The target is the XisI protein from Anaerolineae.

Target sequence: MDILKTILRGEVQKYAAGGRGANVLLFAILDDEQGIYAVNAVDYPQREDVAGVVILARLVGNKVVIEEDMTDKKLVDALMQRGILRDQIILAYEAEPIPDADQFELDV

Starting binder: MRRKRRLIERYIRRLEDLKRLVERNIGNPDIDPEIIARVLRELQDALRYLRRLLRDGDMDFDERKQEREVRRLRFLAYLRFPRANQ

Predicted starting complex, target first:
Amino acid sequence: MDILKTILRGEVQKYAAGGRGANVLLFAILDDEQGIYAVNAVDYPQREDVAGVVILARLVGNKVVIEEDMTDKKLVDALMQRGILRDQIILAYEAEPIPDADQFELDV
Amino acid sequence: MRRKRRLIERYIRRLEDLKRLVERNIGNPDIDPEIIARVLRELQDALRYLRRLLRDGDMDFDERKQEREVRRLRFLAYLRFPRANQ
Repeated sequence: MDILKTILRGEVQKYAAGGRGANVLLFAILDDEQGIYAVNAVDYPQREDVAGVVILARLVGNKVVIEEDMTDKKLVDALMQRGILRDQIILAYEAEPIPDADQFELDV
Repeated sequence: MRRKRRLIERYIRRLEDLKRLVERNIGNPDIDPEIIARVLRELQDALRYLRRLLRDGDMDFDERKQEREVRRLRFLAYLRFPRANQ
């Protein structure tokens, strides 16, 4: 658990390193208590649309559920390169089956 | 039928705008030409698919999946390509 959390947290944080792209600002949201890690974006400096989710990943037991990944360097590949097994990763954004949707309650 | 056709046409216009943004950056020395080529290819592939749907009248497409794909390509374009103020 701690190793899986540490790897996931670090890899998600890397996507927001530098804090911006050509017309976006990137915000890392790292919630160690819930095991939820995200990167959100807003348009900047030319604002044309609302804020959006770039990455949303969460821990469910011994698995990582990737709810969203809009990046060109896929989070699943980064996690596997750090030694996480593919069968520990669920690509929910590709309609792979996920464990119970009420995962926030499983910490009890 | 007419609602889904209008939706496809709206996606095409959005992708065409993104394609113009990428095309204005061809030859930009600050951008890896492989990134330009890849994002342009993805935009062209998405446009080809949607234009085929209009030509064939095939309105049985997954609206949520297409909305996500348009949002994803918009994000990639805005991540990599400066807009009007270079």

Every structure and binding outcome here is a computed prediction, with no experiment behind it.

## Candidate 1

We begin with R80L+F81W, which is predicted to impair binding severely. Binder Arg80 gives up a salt bridge with target Asp72, and the leucine settles against target Val24 and Leu26. The binder's new Trp81 reaches target Tyr15 and Thr71. But the pose shifts, and binder Phe75, Leu76 and Tyr78 lose contacts, which may outweigh the new packing.

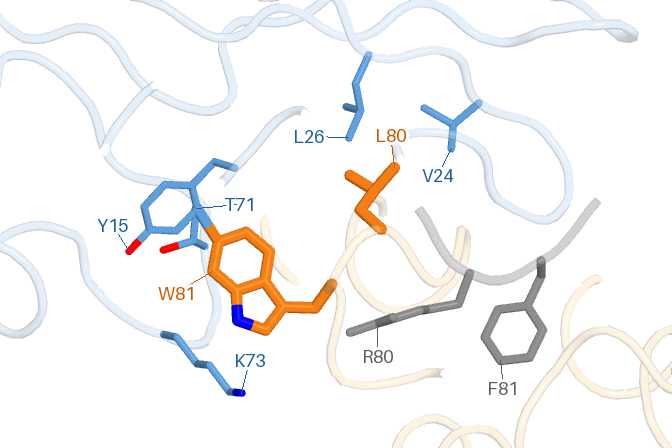
R80L+F81W near target Tyr15, Val24, Leu26 and Thr71, with the old binder laid onto the new pose, old side chains gray, new ones orange and target residues blue. These views use one predicted model apiece and draw its polar contacts as dashes; the discussion ignores those that don't recur across predictions.

## Candidate 2

With R71P+Y78L, the binder is expected to bind far less tightly. Binder Arg71 normally rests on target Met70, while binder Tyr78 touches target Asn23, Asp43 and Glu48. No reliable pose emerges afterward. Proline tends to break helices, so damage to the binder's third helix is a reasonable suspicion.

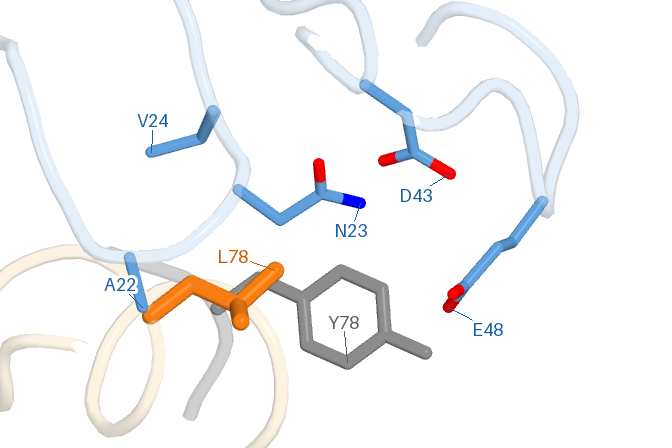
Y78L beside target Asn23, Asp43 and Glu48.

## Candidate 3

For R68E+Y78H, the prediction is much looser binding than the running best. Binder Arg68 starts in a salt bridge with target Glu68, so a glutamate there would face a like charge. That is only an inference: the candidate cannot be placed confidently, and the binder also loses Tyr78.

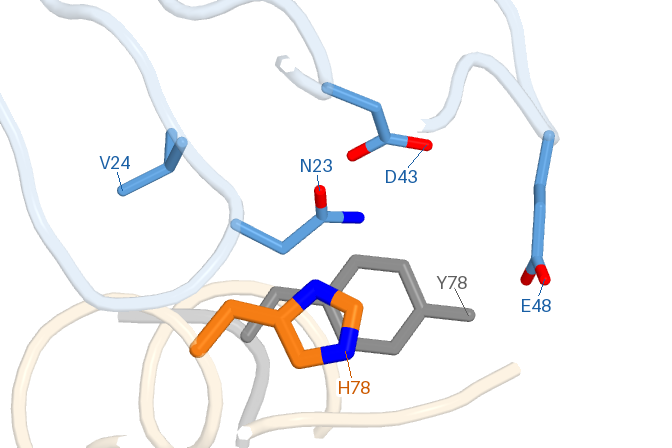
Y78H with target Asn23, Val24, Asp43 and Glu48.

## Candidate 4

Once we make Y78L+N85G, binding is expected to increase, and this becomes the running best. Binder Leu78 gives up the tyrosine's contacts with target Asp43 and Glu48, but keeps its hold on target Asn23 and adds backbone hydrogen bonding there. Binder Gly85 loses a marginal touch on target Gln46. We can't divide the credit, though proline now looks the likelier culprit in candidate 2.

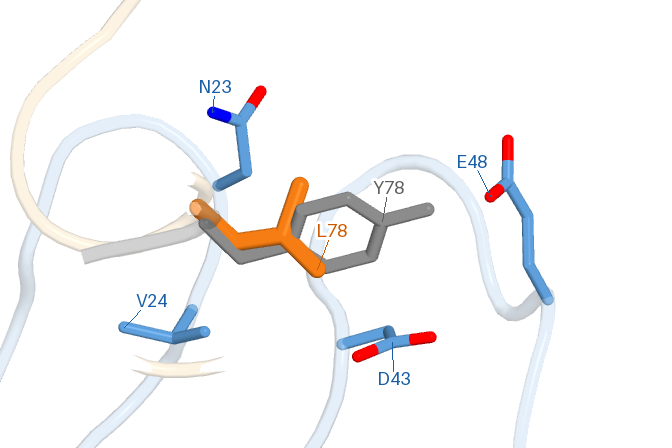
Y78L among target Asn23, Val24, Asp43 and Glu48.

## Candidate 5

With R80E+P82V in place, the modeled binder engages the target far worse, and has no dependable pose. In the running best, binder Pro82 lies against target Ala22, which binder Arg80 only grazes. Valine may loosen the loop, and glutamate may be repelled by target Asp72.

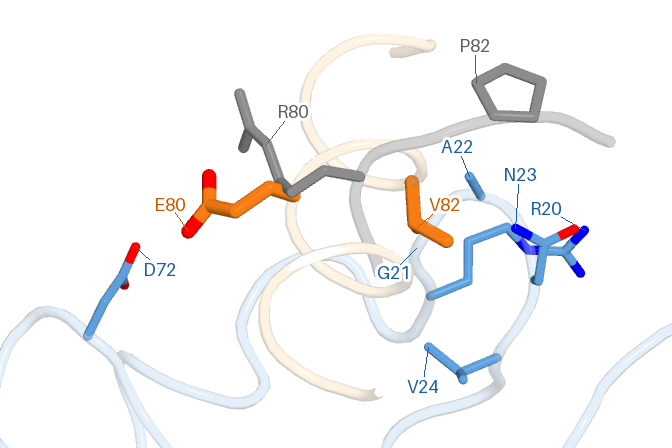
R80E+P82V laid onto the earlier pose, near target Ala22, Asn23 and Asp72.

## Candidate 6

Next comes R74K+R83A, and it appears to weaken predicted binding greatly. Binder Lys74 still pairs with target Asp43, but trades target Glu48 for Asp49. Binder Ala83 cannot keep the arginine's salt bridge to target Glu48 either. Abandoning that acid may be costly, as may the lost backbone pairing between binder Leu78 and target Asn23.

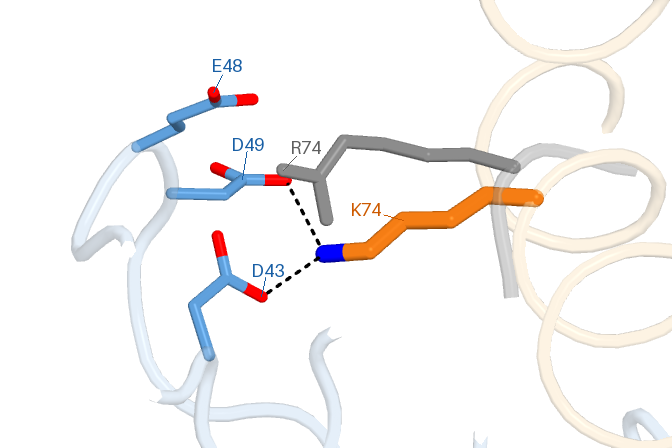
R74K facing target Asp43, Glu48 and Asp49.

## Candidate 7

With R74Q+F75Y, we expect a far weaker hold. Neutral Gln74 on the binder forfeits the salt bridges to target Asp43 and Glu48. Binder Phe75 sits among target Leu26, Ala41, Val54 and Met70, and tyrosine retains only Ala41 and Met70. A hydroxyl probably suits that greasy pocket poorly, but either replacement could explain the drop.

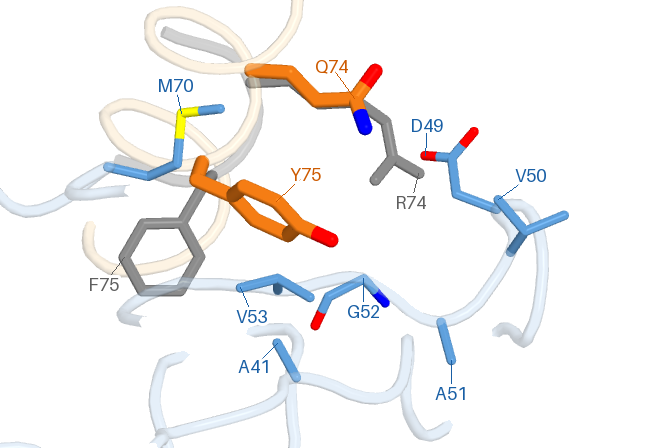
R74Q+F75Y with target Ala41, Asp49 and Met70.

## Candidate 8

F75A+R80H is computed to bind much more loosely than the running best. No trustworthy pose remains, so we reason from the old one. Binder Arg80 hardly meets the target there, whereas binder Phe75 fills the hydrophobic pocket, which alanine would presumably leave mostly empty.

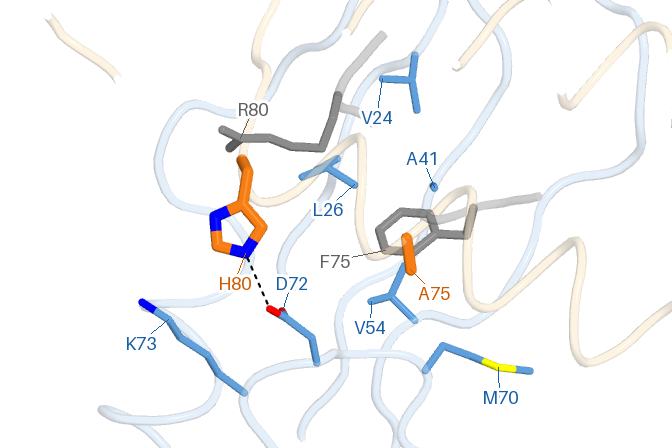
F75A+R80H with target Leu26, Ala41, Val54, Met70 and Asp72.

## Candidate 9

When we turn to R68N+P82T, binding is expected to fall sharply. Asparagine is shorter than binder Arg68 and uncharged, so it probably can't replace the links to target Glu68 and the backbone of target Asp69. The binder also loses the proline resting on target Ala22. The new pose is too uncertain to interpret.

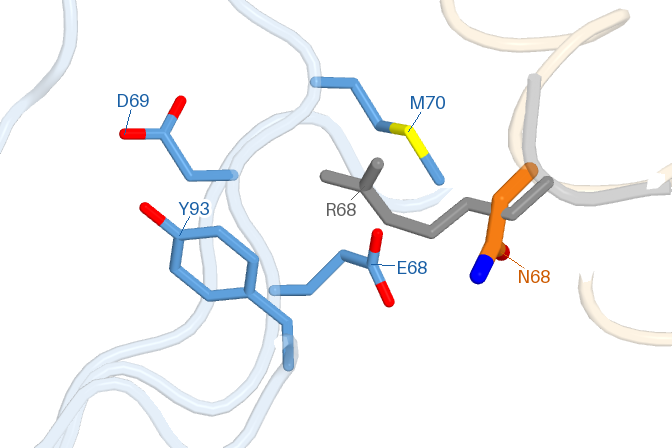
R68N near target Glu68, Asp69 and Tyr93.

## Candidate 10

With R38E+F81M in place, predicted engagement is far poorer. Binder Arg38, on the second helix, loses its salt bridge to target Asp72 as the charge reverses. Meanwhile, the backbone hydrogen bonds of binder positions 78 and 81 move from target Asn23 to Ala22. That slip along the target's loop could be the expensive part.

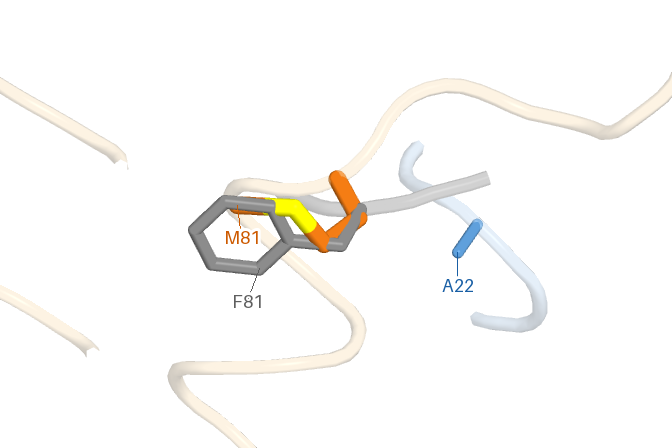
F81M beside target Ala22.

## Candidate 11

Here the model takes D58G+L79Y, and binding appears badly impaired. Binder Leu79 offers a backbone hydrogen bond to target Ala22; tyrosine instead spreads over target Gly19, Arg20, Gly21, Val24 and Leu26. Yet the pose moves, and binder Leu78 lets go of target Asn23. Binder position 58 has no stable contact either way, though glycine might make its loop floppier.

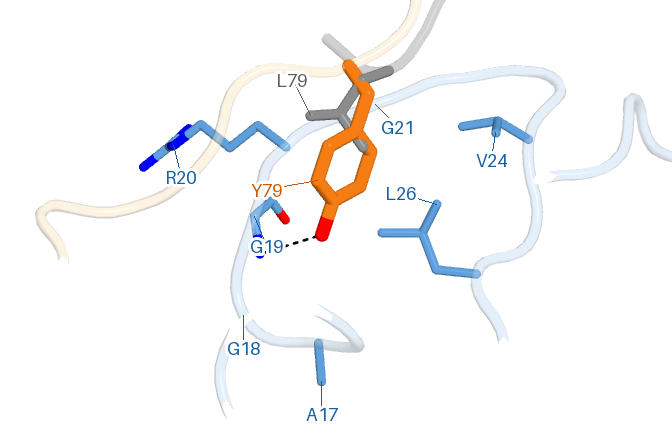
L79Y against target Gly19, Arg20, Gly21, Val24 and Leu26.

## Candidate 12

With R71M+R83Y, the binder is expected to hold on far less tightly. Binder Arg71 leans on target Met70, which methionine might also manage. Tyrosine, however, cannot reproduce the salt bridge from binder Arg83 to target Glu48. Without a credible new pose, that explanation stays tentative.

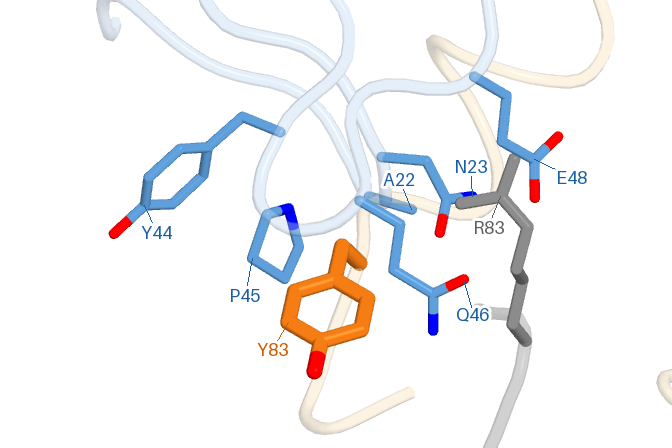
R83Y laid onto the earlier pose, near target Asn23, Gln46 and Glu48.

## Candidate 13

For L79Y+R80Y, the prediction is tighter binding, and we carry both forward in the running best. Binder Tyr79 keeps the backbone bond to target Ala22 and adds packing against target Gly21, Val24 and Leu26. Binder Tyr80, replacing a barely engaged arginine, lies against target Asp72 and hydrogen-bonds to it.

Remember that candidate 11 also carries L79Y, with a different partner and a shifted pose. The extra aromatic surface plausibly pays only while the grip on the target's loop survives.

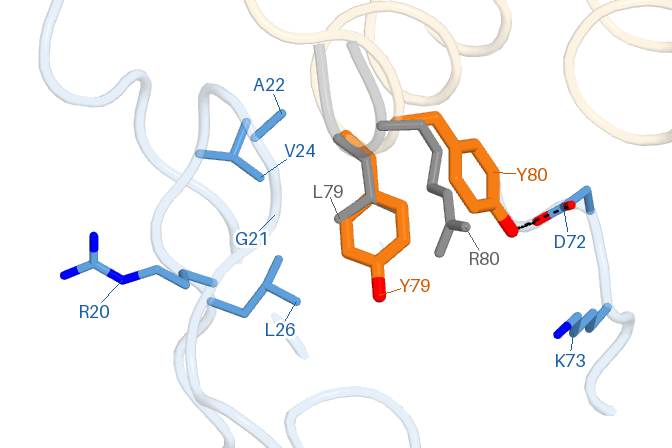
L79Y+R80Y with target Gly21, Ala22, Val24, Leu26 and Asp72.

## Candidate 14

Once L15A+L47I is introduced, binding is expected to stay about level, so the running best stands. These positions lie in the binder's first and second helices, and neither makes lasting contact with the target before or after.

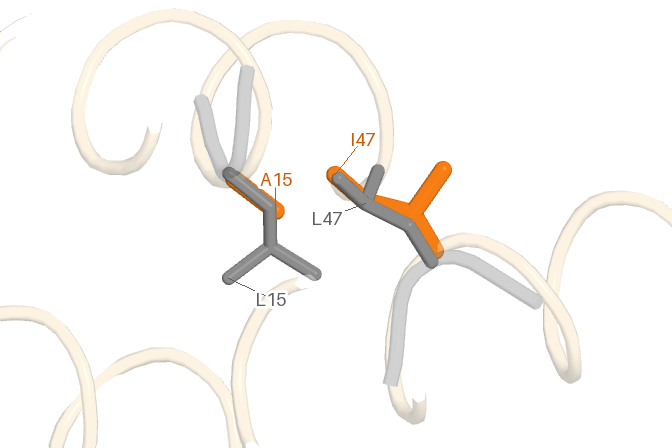
L15A+L47I, with no target residue close enough to draw.

## Candidate 15

With R74L+L76M in place, the target is engaged far worse in the model. Binder Leu74 still touches target Asp49, but loses the arginine's salt bridges to it and to target Asp43. Binder Met76 keeps target Asp72 and loses target Thr71. Binder Arg83 picks up the abandoned acids, apparently without making up the difference.

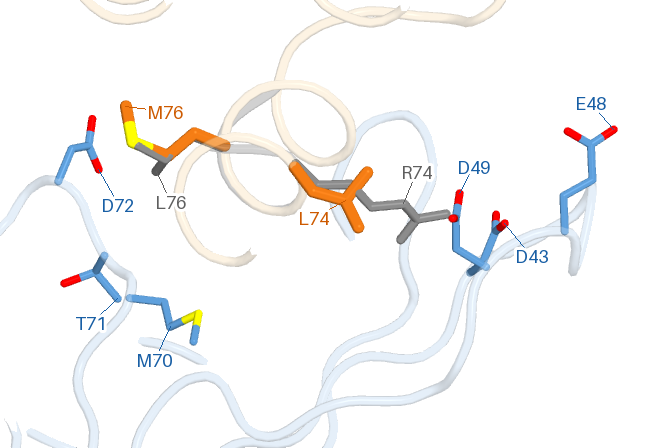
R74L+L76M near target Asp43, Asp49, Thr71 and Asp72.

## Candidate 16

Now we model Q44K+D62N, and it appears to leave binding essentially unaffected. The binder becomes more positive, but at positions with no persistent target contact in either form. Neither replacement is kept.

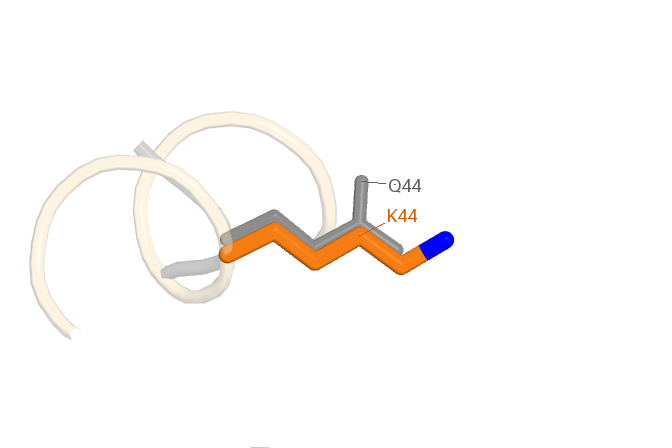
Q44K, with no target residue within drawing range.

## Candidate 17

With R38D+M59E, the binder is expected to bind about as tightly, and the running best stays. Binder Asp38 loses the salt bridge to target Asp72, while binder position 59 remains out of contact. Binder Arg74 gains a bridge to target Glu48 and loses packing on target Asp49, so some compensation is possible.

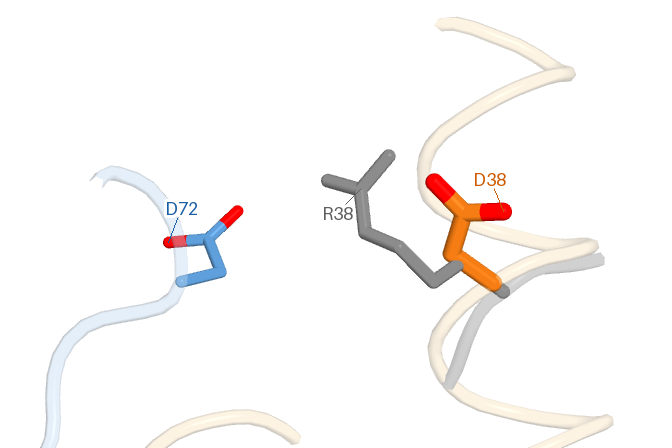
R38D and target Asp72.

## Candidate 18

G27N+R38D is predicted to be on par with the running best, and is not adopted. Binder position 27 stays off the interface. The bridge from binder Arg38 to target Asp72 goes again, now with nothing gained elsewhere. It seems dispensable, which points suspicion toward F81M in candidate 10, although the background and the acid differ there.

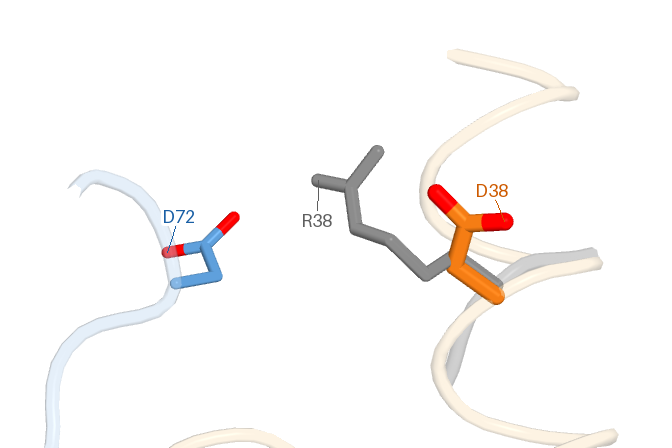
R38D shown with target Asp72.

## Candidate 19

When we consider R14K+K65R, binding is expected to remain roughly level, leaving the running best unchanged. Both replacements preserve positive charge on the binder's helices, and neither position steadily touches the target before or after.

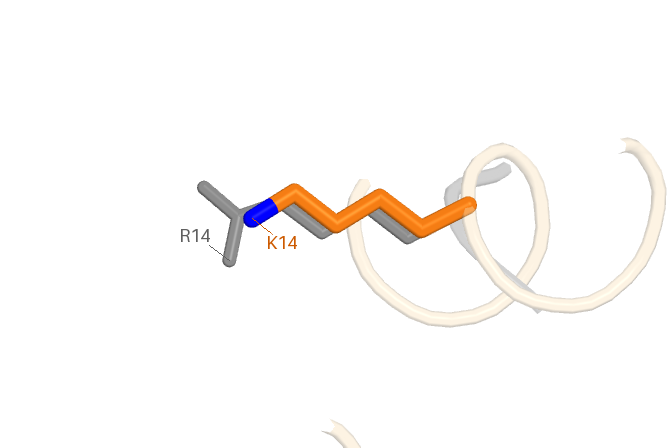
R14K, with no target residue near enough to show.

## What the target wants

The best design overall is candidate 13, which carries Y78L+L79Y+R80Y+N85G. It is predicted to bind far better than the start, with a confidently modeled interface.

Final binder: MRRKRRLIERYIRRLEDLKRLVERNIGNPDIDPEIIARVLRELQDALRYLRRLLRDGDMDFDERKQEREVRRLRFLALYYFPRAGQ

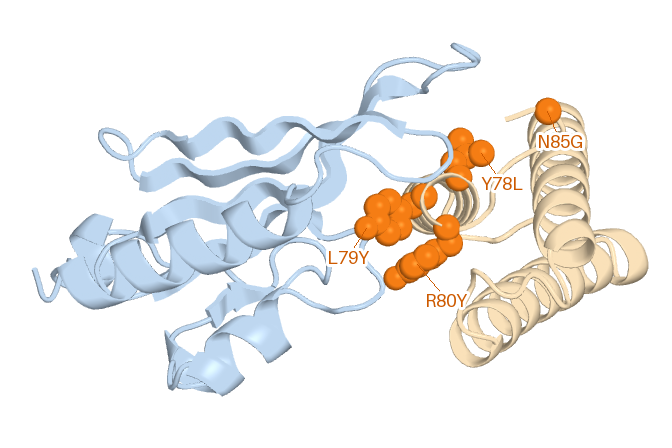
The final complex, target pale blue and binder pale orange, with side chains that differ from the start as orange spheres.

The predictions favor an interface carried by the binder's third helix and the loop after it. Because the replacements come in pairs, each position's preference is an inference. At the center, the favored binder has Phe75 in the pocket of target Leu26, Ala41, Val54 and Met70, with binder Leu76 against target Thr71 and Asp72. Binder Arg71 and Arg72 also cover target Met70.

Around that center, the predictions favor arginines facing acids: binder Arg68 with target Glu68, binder Arg74 with target Asp43 and Asp49, and binder Arg83 with target Glu48. They also favor binder Leu78 together with Gly85, and binder Tyr79 together with Tyr80, adding aromatic packing while preserving backbone bonds to target Ala22 and Asn23.

What they discourage is removing those interface charges, shrinking binder Phe75 or making it polar, putting proline in the contact helix, and gaining new contacts at the price of the backbone's hold on target Asn23.